Nanobody variants against a cytosolic protein from Granulibacter bethesdensis

The target was a cytosolic protein from Granulibacter bethesdensis, or possibly one domain of it: MHPFRTRPEMSTAPTLLHIISPEDWQNALKEGCYAPPGLEREGFIHLCTPEQLSFVLRLHYPDQDGLLLLSLSADDLSALLRWEVSEPDQPPFPHLYGALRTDHVLSIRPVTPQDRV

Starting nanobody, numbered sequentially along the chain: QVQLVESGGGVVQTGDSLMLSCTVSGHTIEGRALGWFRQTPRKQREFVAAINGIRGSTIYGNSVKGRFTVSRDNAKNMVYLRMNSLKPEDTAVYFCAVNQYVPEDLSDESVYNYWGQGTQVTVSS

A model of the two together, with the target as the first chain:
């Protein structure tokens, strides 16, 4: 007899993050999707892992207040997700090759000072 | 200024149904977390139900699952709680609450920024 499975480890569906302005988020809610200008120029939206968040904030948003943090499930995005090296000496970053549907957003909160450490 | 006003409370009998409403002014409810909590004199405030205003998904406290339904009307800026199969244990002051955004744990009362004054529901034996 097979033993009854315990519930899976919480790392099976990793959380991915995206930094967004309040204005862009409001527009995304209105449209049902988020397609920033960089998506057309680069072909993808920049995401990061929780472990990469402070690096991204320090490198690309060093003195910006009022930013919001989206949480996303990698499973929900998997068909469009690619992991690509984009910074020297850093693990690959998740890139989303398409617009982000707002109904794939799990949660949203303000970026905090703790996120930057 | 954001205000939340609950209505629809009252005295009902065991087994009855009741619908609570929460009127929100000063903020739109679309895209926000919307919650219902309840308080009895002997207990800490208890989570009842919530809506993730982005996805429209709902969660319920274990004591009300299958009996209560939370819903919203974005156009009217209203949140509802339909309570079926009411029990004396459901007697409480019911509060609606709203978060400016959608935090990860919608059952945590500490994440909600705005609260109504509450409406009394009393379920008689």
């Amino acid at each position: 007899m097979h033993p009854f499975r315990t519930r899976p480890e919480m790392s099976t569906a990793p959380t991915l993050l995206h930094i967004i302005s309040p204005e862009d988020w409001q527009n995304a809610l209105k449209e049902g999707c988020y397609a920033p200008p960089g998506l057309e120029r680069e072909g993808f939206i920049h995401l990061c892992t929780p472990e990469q968040l402070s690096f991204v904030l320090r490198l690309h948003y060093p003195d910006q207040d009022g930013l919001l943090l989206l949480s996303l499930s990698a499973d929900d995005l998997s068909a469009l997700l690619r992991w690509e090296v984009s910074e020297p000496d850093q693990p690959p970053f998740p890139h989303l090759y398409g617009a982000l549907r707002t109904d794939h957003v799990l949660s949203i909160r303000p970026v905090t000072p703790q996120d930057r450490v | 200024q954001v205000q939340l006003v609950e209505s629809g409370g009252g005295v009902v009998q065991t087994g009855d149904s009741l619908m609570l409403s929460c009127t929100v002014s000063g903020h739109t409810i679309e895209g926000r977390a919307l919650g219902w909590f309840r308080q009895t004199p002997r207990k800490q405030r208890e989570f009842v139900a919530a809506i993730n205003g982005i996805r429209g998904s709902t969660i319920y406290g274990n004591s009300v699952k299958g009996r209560f339904t939370v819903s919203r009307d974005n156009a009217k800026n209203m949140v509802y709680l339909r309570m079926n199969s009411l029990k004396p244990e459901d007697t409480a002051v019911y509060f609606c609450a709203v978060n400016q955004y959608v935090p990860e744990d919608l059952s945590d009362e500490s994440v909600y920024n705005y609260w109504g004054q509450g409406t009394q529901v009393t379920v008689s034996s």

All structures and effects on binding were computational predictions, not measurements.

With N52M and V102N, the nanobody was predicted to bind far more loosely than the starting design, which remained the parent sequence. Binder Asn52 had hydrogen-bonded to the backbone of target Leu106, and binder Val102 had paired backbone to backbone with target Ile108. Methionine cannot replace an amide's hydrogen bonding, and asparagine suits an extended backbone less than valine does. Either could have mattered, but the variant could not be placed reliably on the target.

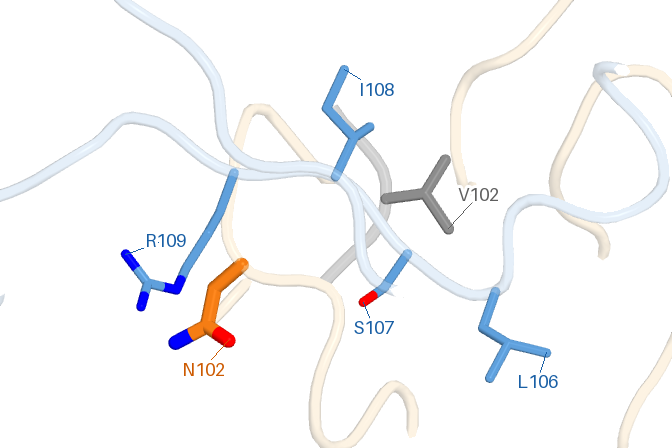
V102N overlaid on the parent's pose near target Leu106 to Arg109, with the old side chain gray, the new one orange and target residues blue. Throughout, dashed lines are the polar contacts of just the one model drawn; some don't hold up in repeat predictions, and the text doesn't count them.

Swapping in I54V, R55N and P103I gave a far weaker predicted binder, with no dependable pose. Binder Ile54 had rested against target Trp25, Thr102 and Val105, while Pro103 only grazed the target. Binder Arg55 had formed a salt bridge with target Asp76 and a hydrogen bond to the Asp103 backbone. Losing that charge and reach was a plausible cause, though not an isolated one.

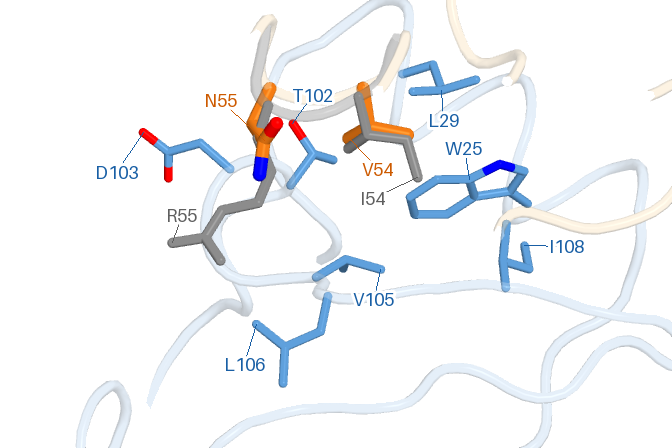
I54V and R55N overlaid on the parent's pose near target Trp25, Thr102, Asp103 and Val105.

Next to the parent sequence, the I54N, Y101L and E104Q variant was computed to bind far worse. Binder Tyr101 had covered target Leu68, Ile108 and Pro110, whereas Glu104 only brushed target Ser107. No convincing complex emerged, perhaps because polar asparagine suited the target's Trp25 patch poorly or leucine could not replace a broad ring.

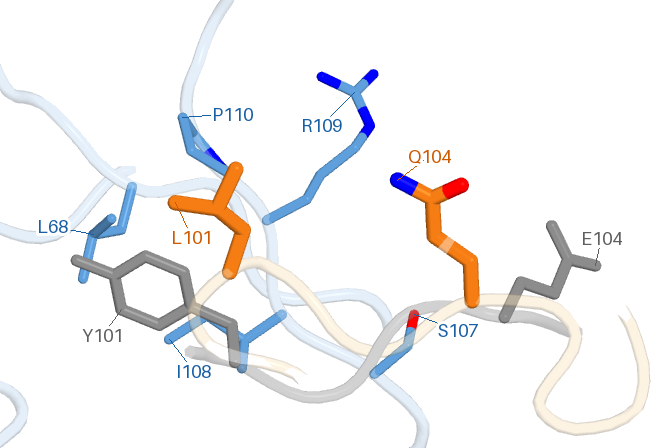
Y101L and E104Q overlaid on the parent's pose near target Leu68, Ser107, Ile108 and Pro110.

Set against the parent sequence, a variant with G31R, Y101S and E104D had far weaker modelled binding and no reliable placement. Serine removed the ring that had covered target Leu68, Ile108 and Pro110. Arginine may also have crowded target Leu29, which binder Gly31 had just reached.

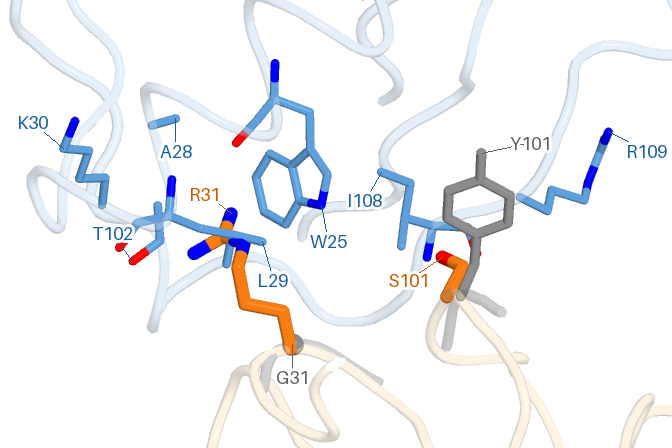
Y101S and G31R overlaid on the parent's pose near target Trp25, Leu29, Ile108 and Arg109.

N52S with P103L was strongly unfavorable for predicted binding and left the pose uncertain. Serine may have been too short to keep binder Asn52's hydrogen bond to target Leu106. Binder Pro103 had made only glancing contact with target Ser107 and Ile108, but its rigid ring might have shaped the CDR3 loop.

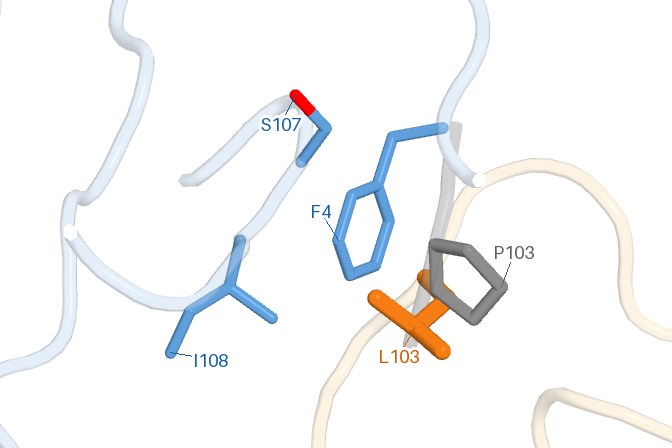
P103L with target Phe4, Ser107 and Ile108.

Once S57T and V111T were introduced, the nanobody was predicted to bind more tightly, and this variant became the parent sequence. Neither binder position, 57 in CDR2 or 111 in CDR3, touched the target consistently before or after, so the contacts did not explain the gain.

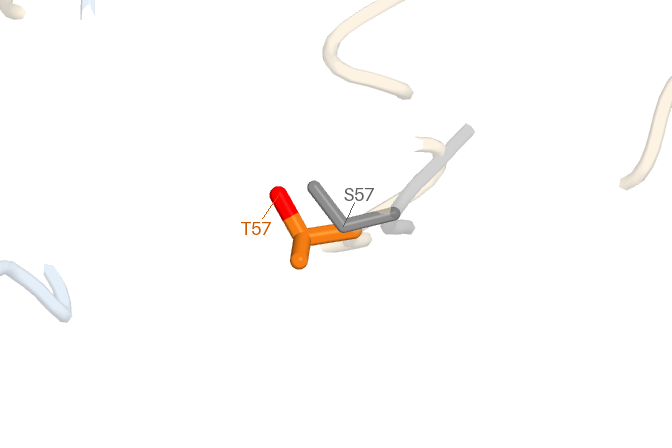
S57T, with no target residue near enough to draw.

Adding R32F and N113D produced a weaker binder in the predictions, and both were dropped. Neither site had a lasting target contact with either side chain. The shift toward negative charge or altered loop shape might have mattered, but the interface offered no explanation.

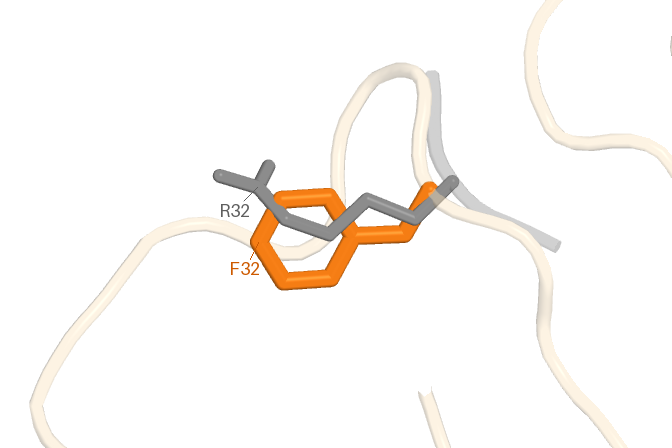
R32F, with no target residue near enough to draw.

Compared with the parent sequence, the E30K and L34Q variant was expected to bind about equally well, and it was not kept. Binder Lys30 newly grazed target Leu29, while position 34 still made no stable contact. Binder Val102 also gained packing against target Ile108, without evident benefit.

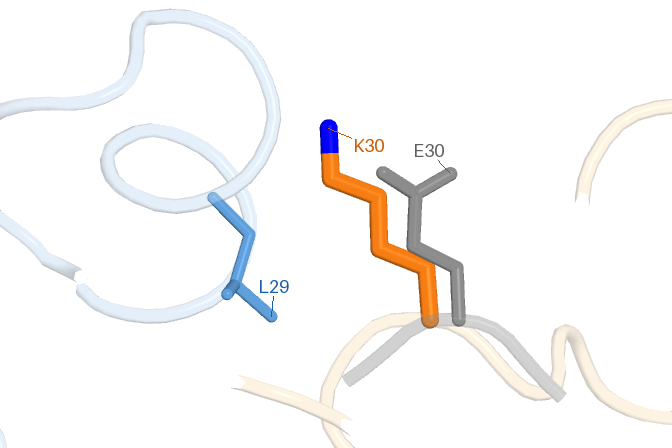
E30K beside target Leu29.

Against the same parent sequence, a variant combining E30K, L34Q and L106M had tighter computed binding, and all three were carried forward. The light Lys30 contact and the Val102 packing recurred, and binder Arg55 now also lay against target Val105. Only L106M distinguished this variant from the preceding one, which pointed to methionine as the useful change in this background. Binder position 106 had no persistent contact as either residue, so the effect was presumably indirect.

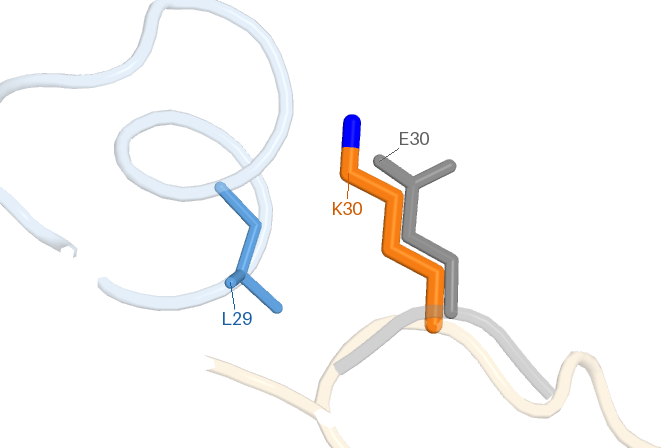
E30K with target Leu29.

K30L with E104D was unfavorable for predicted binding and was set aside. Binder Leu30 packed against target Leu29, and binder Asp104 hydrogen-bonded to target Ser107, where the old residues had made only faint contact. These apparent gains did not explain the result, although a surface hydrogen bond often repays little of the cost of displacing water.

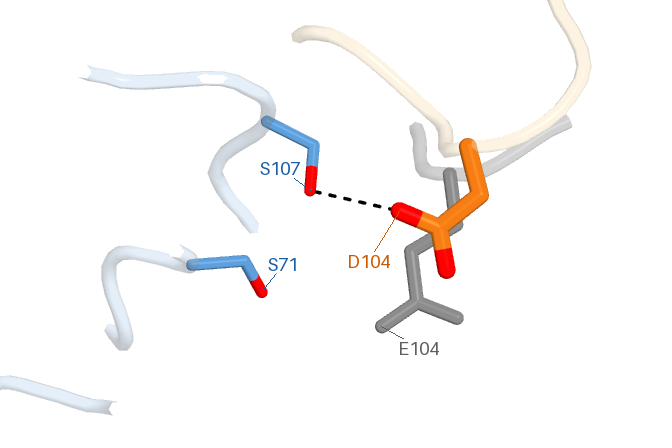
E104D with target Ser71 and Ser107.

With K30L, G31Y and I54L in place, the nanobody was modelled as binding more loosely, so the parent sequence stood. Binder Tyr31 settled against target Leu29, position 30 lost its light touch there, and Leu54 kept isoleucine's contacts with target Trp25 and Val105. Binder Glu104 gained a salt bridge to target Arg109, but Val102 lost its packing against target Ile108. That loss, or leucine's different shape, may have outweighed the additions.

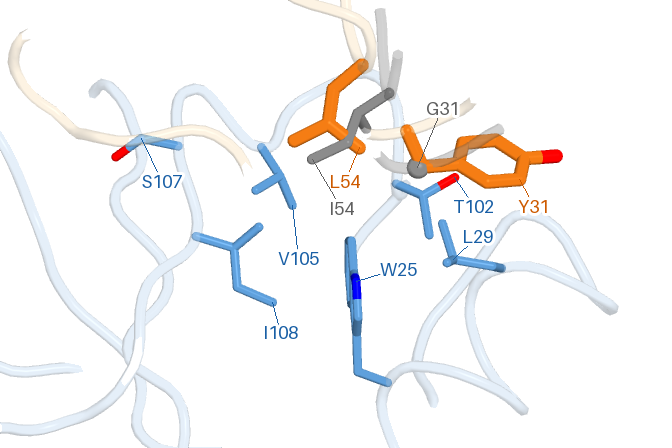
I54L and G31Y with target Trp25, Leu29, Val105 and Ile108.

Swapping in Q100E and Y101F gave a stronger predicted binder, which became the parent sequence. Binder Phe101 kept tyrosine's contacts with target Leu68, Ile108 and Pro110 and added Arg109. The pose shifted, and binder Ile54 reached target Ile108. A ring without a hydroxyl may have suited this largely nonpolar patch better. Position 100 made no regular contact before or after, but a contribution from Q100E could not be excluded.

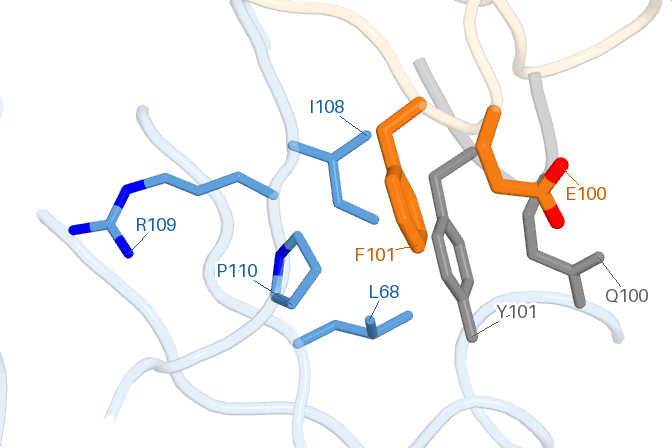
Y101F and Q100E with target Leu68, Ile108, Arg109 and Pro110.

Next to that parent sequence, the V102Q, D105W and S107Y variant was predicted to bind far worse and was discarded. Binder Gln102 kept the backbone hydrogen bond to target Ile108 but lost valine's packing against target Ser107 and Ile108. Binder Trp105 traded a faint contact with target Arg7 for packing against Arg5, and binder Tyr107 newly met target His2 and Phe4. As the pose moved, binder Asn52 lost its hydrogen bond, and Ile54 and Arg55 lost target Ile108 and Val105, respectively. Contacts with the target's N-terminal segment seemed a poor exchange for these.

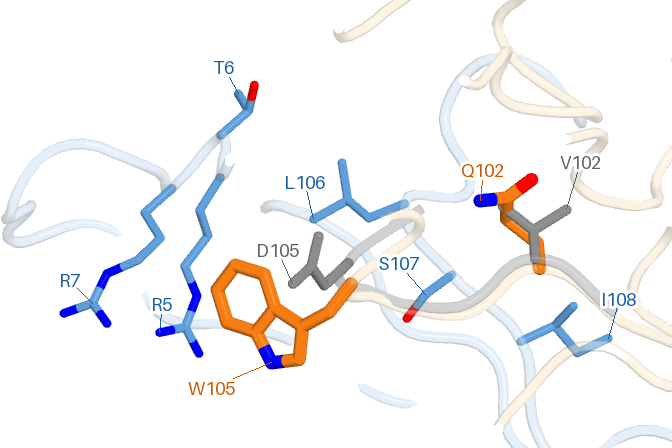
V102Q and D105W with target Arg5, Arg7, Ser107 and Ile108.

Versus the parent sequence, the P103V and M106D variant had far weaker computed binding and no trustworthy pose, and it was not retained. Binder Pro103 had only skimmed target Ser107 and Ile108, and binder Met106 by now lightly touched target Glu9. Removing proline may have loosened the loop, and aspartate may have been repelled by Glu9.

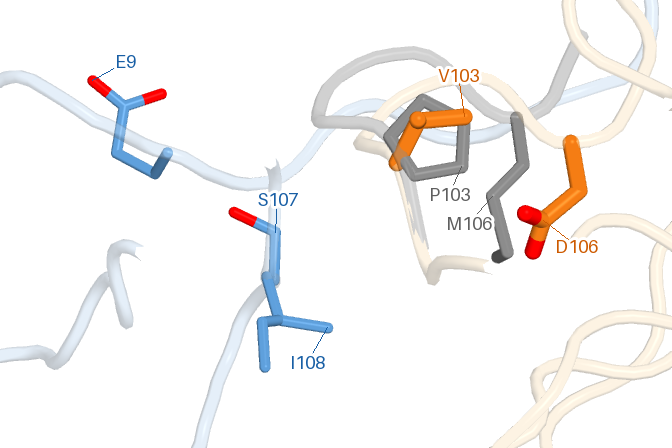
P103V and M106D with target Glu9, Ser107 and Ile108.

Together, K30F, G31L and R55G were strongly unfavorable for predicted binding and yielded no credible complex. In the parent sequence, Lys30 hydrogen-bonded to the backbone of target Leu29, which Gly31 grazed, and Arg55 engaged target Asp76, Asp103, Val105 and Leu106. Glycine could supply neither the salt bridge nor the side-chain packing, although added bulk near Leu29 might also have hurt.

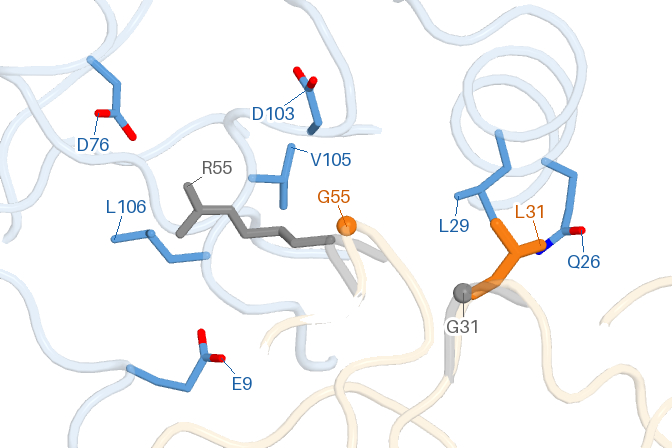
R55G and G31L overlaid on the parent's pose near target Leu29, Asp76, Asp103 and Val105.

The best design carried E30K, L34Q, S57T, Q100E, Y101F, L106M and V111T, and was predicted to bind far better than the start, with a confidently modelled interface: QVQLVESGGGVVQTGDSLMLSCTVSGHTIKGRAQGWFRQTPRKQREFVAAINGIRGTTIYGNSVKGRFTVSRDNAKNMVYLRMNSLKPEDTAVYFCAVNEFVPEDMSDESTYNYWGQGTQVTVSS

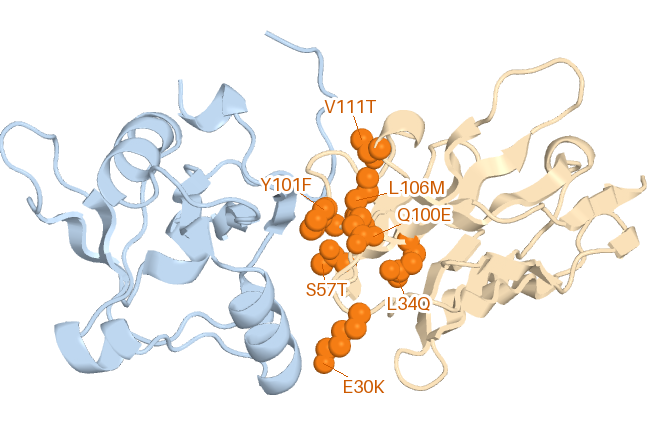
The final complex, with the target pale blue, the binder pale orange and side chains that differ from the start as orange spheres.

The predictions favored a binder that held the target strand from Leu106 to Pro110 and the residues beside it. In CDR2, that meant an amide at Asn52 for the target Leu106 backbone, a branched hydrophobe at Ile54 for target Trp25, Val105 and Ile108, and a long cation at Arg55 for target Asp76 and Asp103. In CDR3, it meant an aromatic ring at 101, phenylalanine in the best design, followed by a compact Val102 pairing with target Ile108 and a retained Pro103. Binder Lys30 and Thr57 added hydrogen bonds to target Leu29 and Glu9, respectively, in the final model, and methionine was preferred to leucine at binder position 106.

The predictions disfavored variants that replaced binder Asn52, Ile54, Arg55 or Pro103, removed the ring at 101, made 102 polar or put bulk at 31. Because those mutations came in groups, each individual preference remained an inference. Extra contacts with target Leu29 or the N-terminal segment did not improve predicted binding when packing on the strand was lost.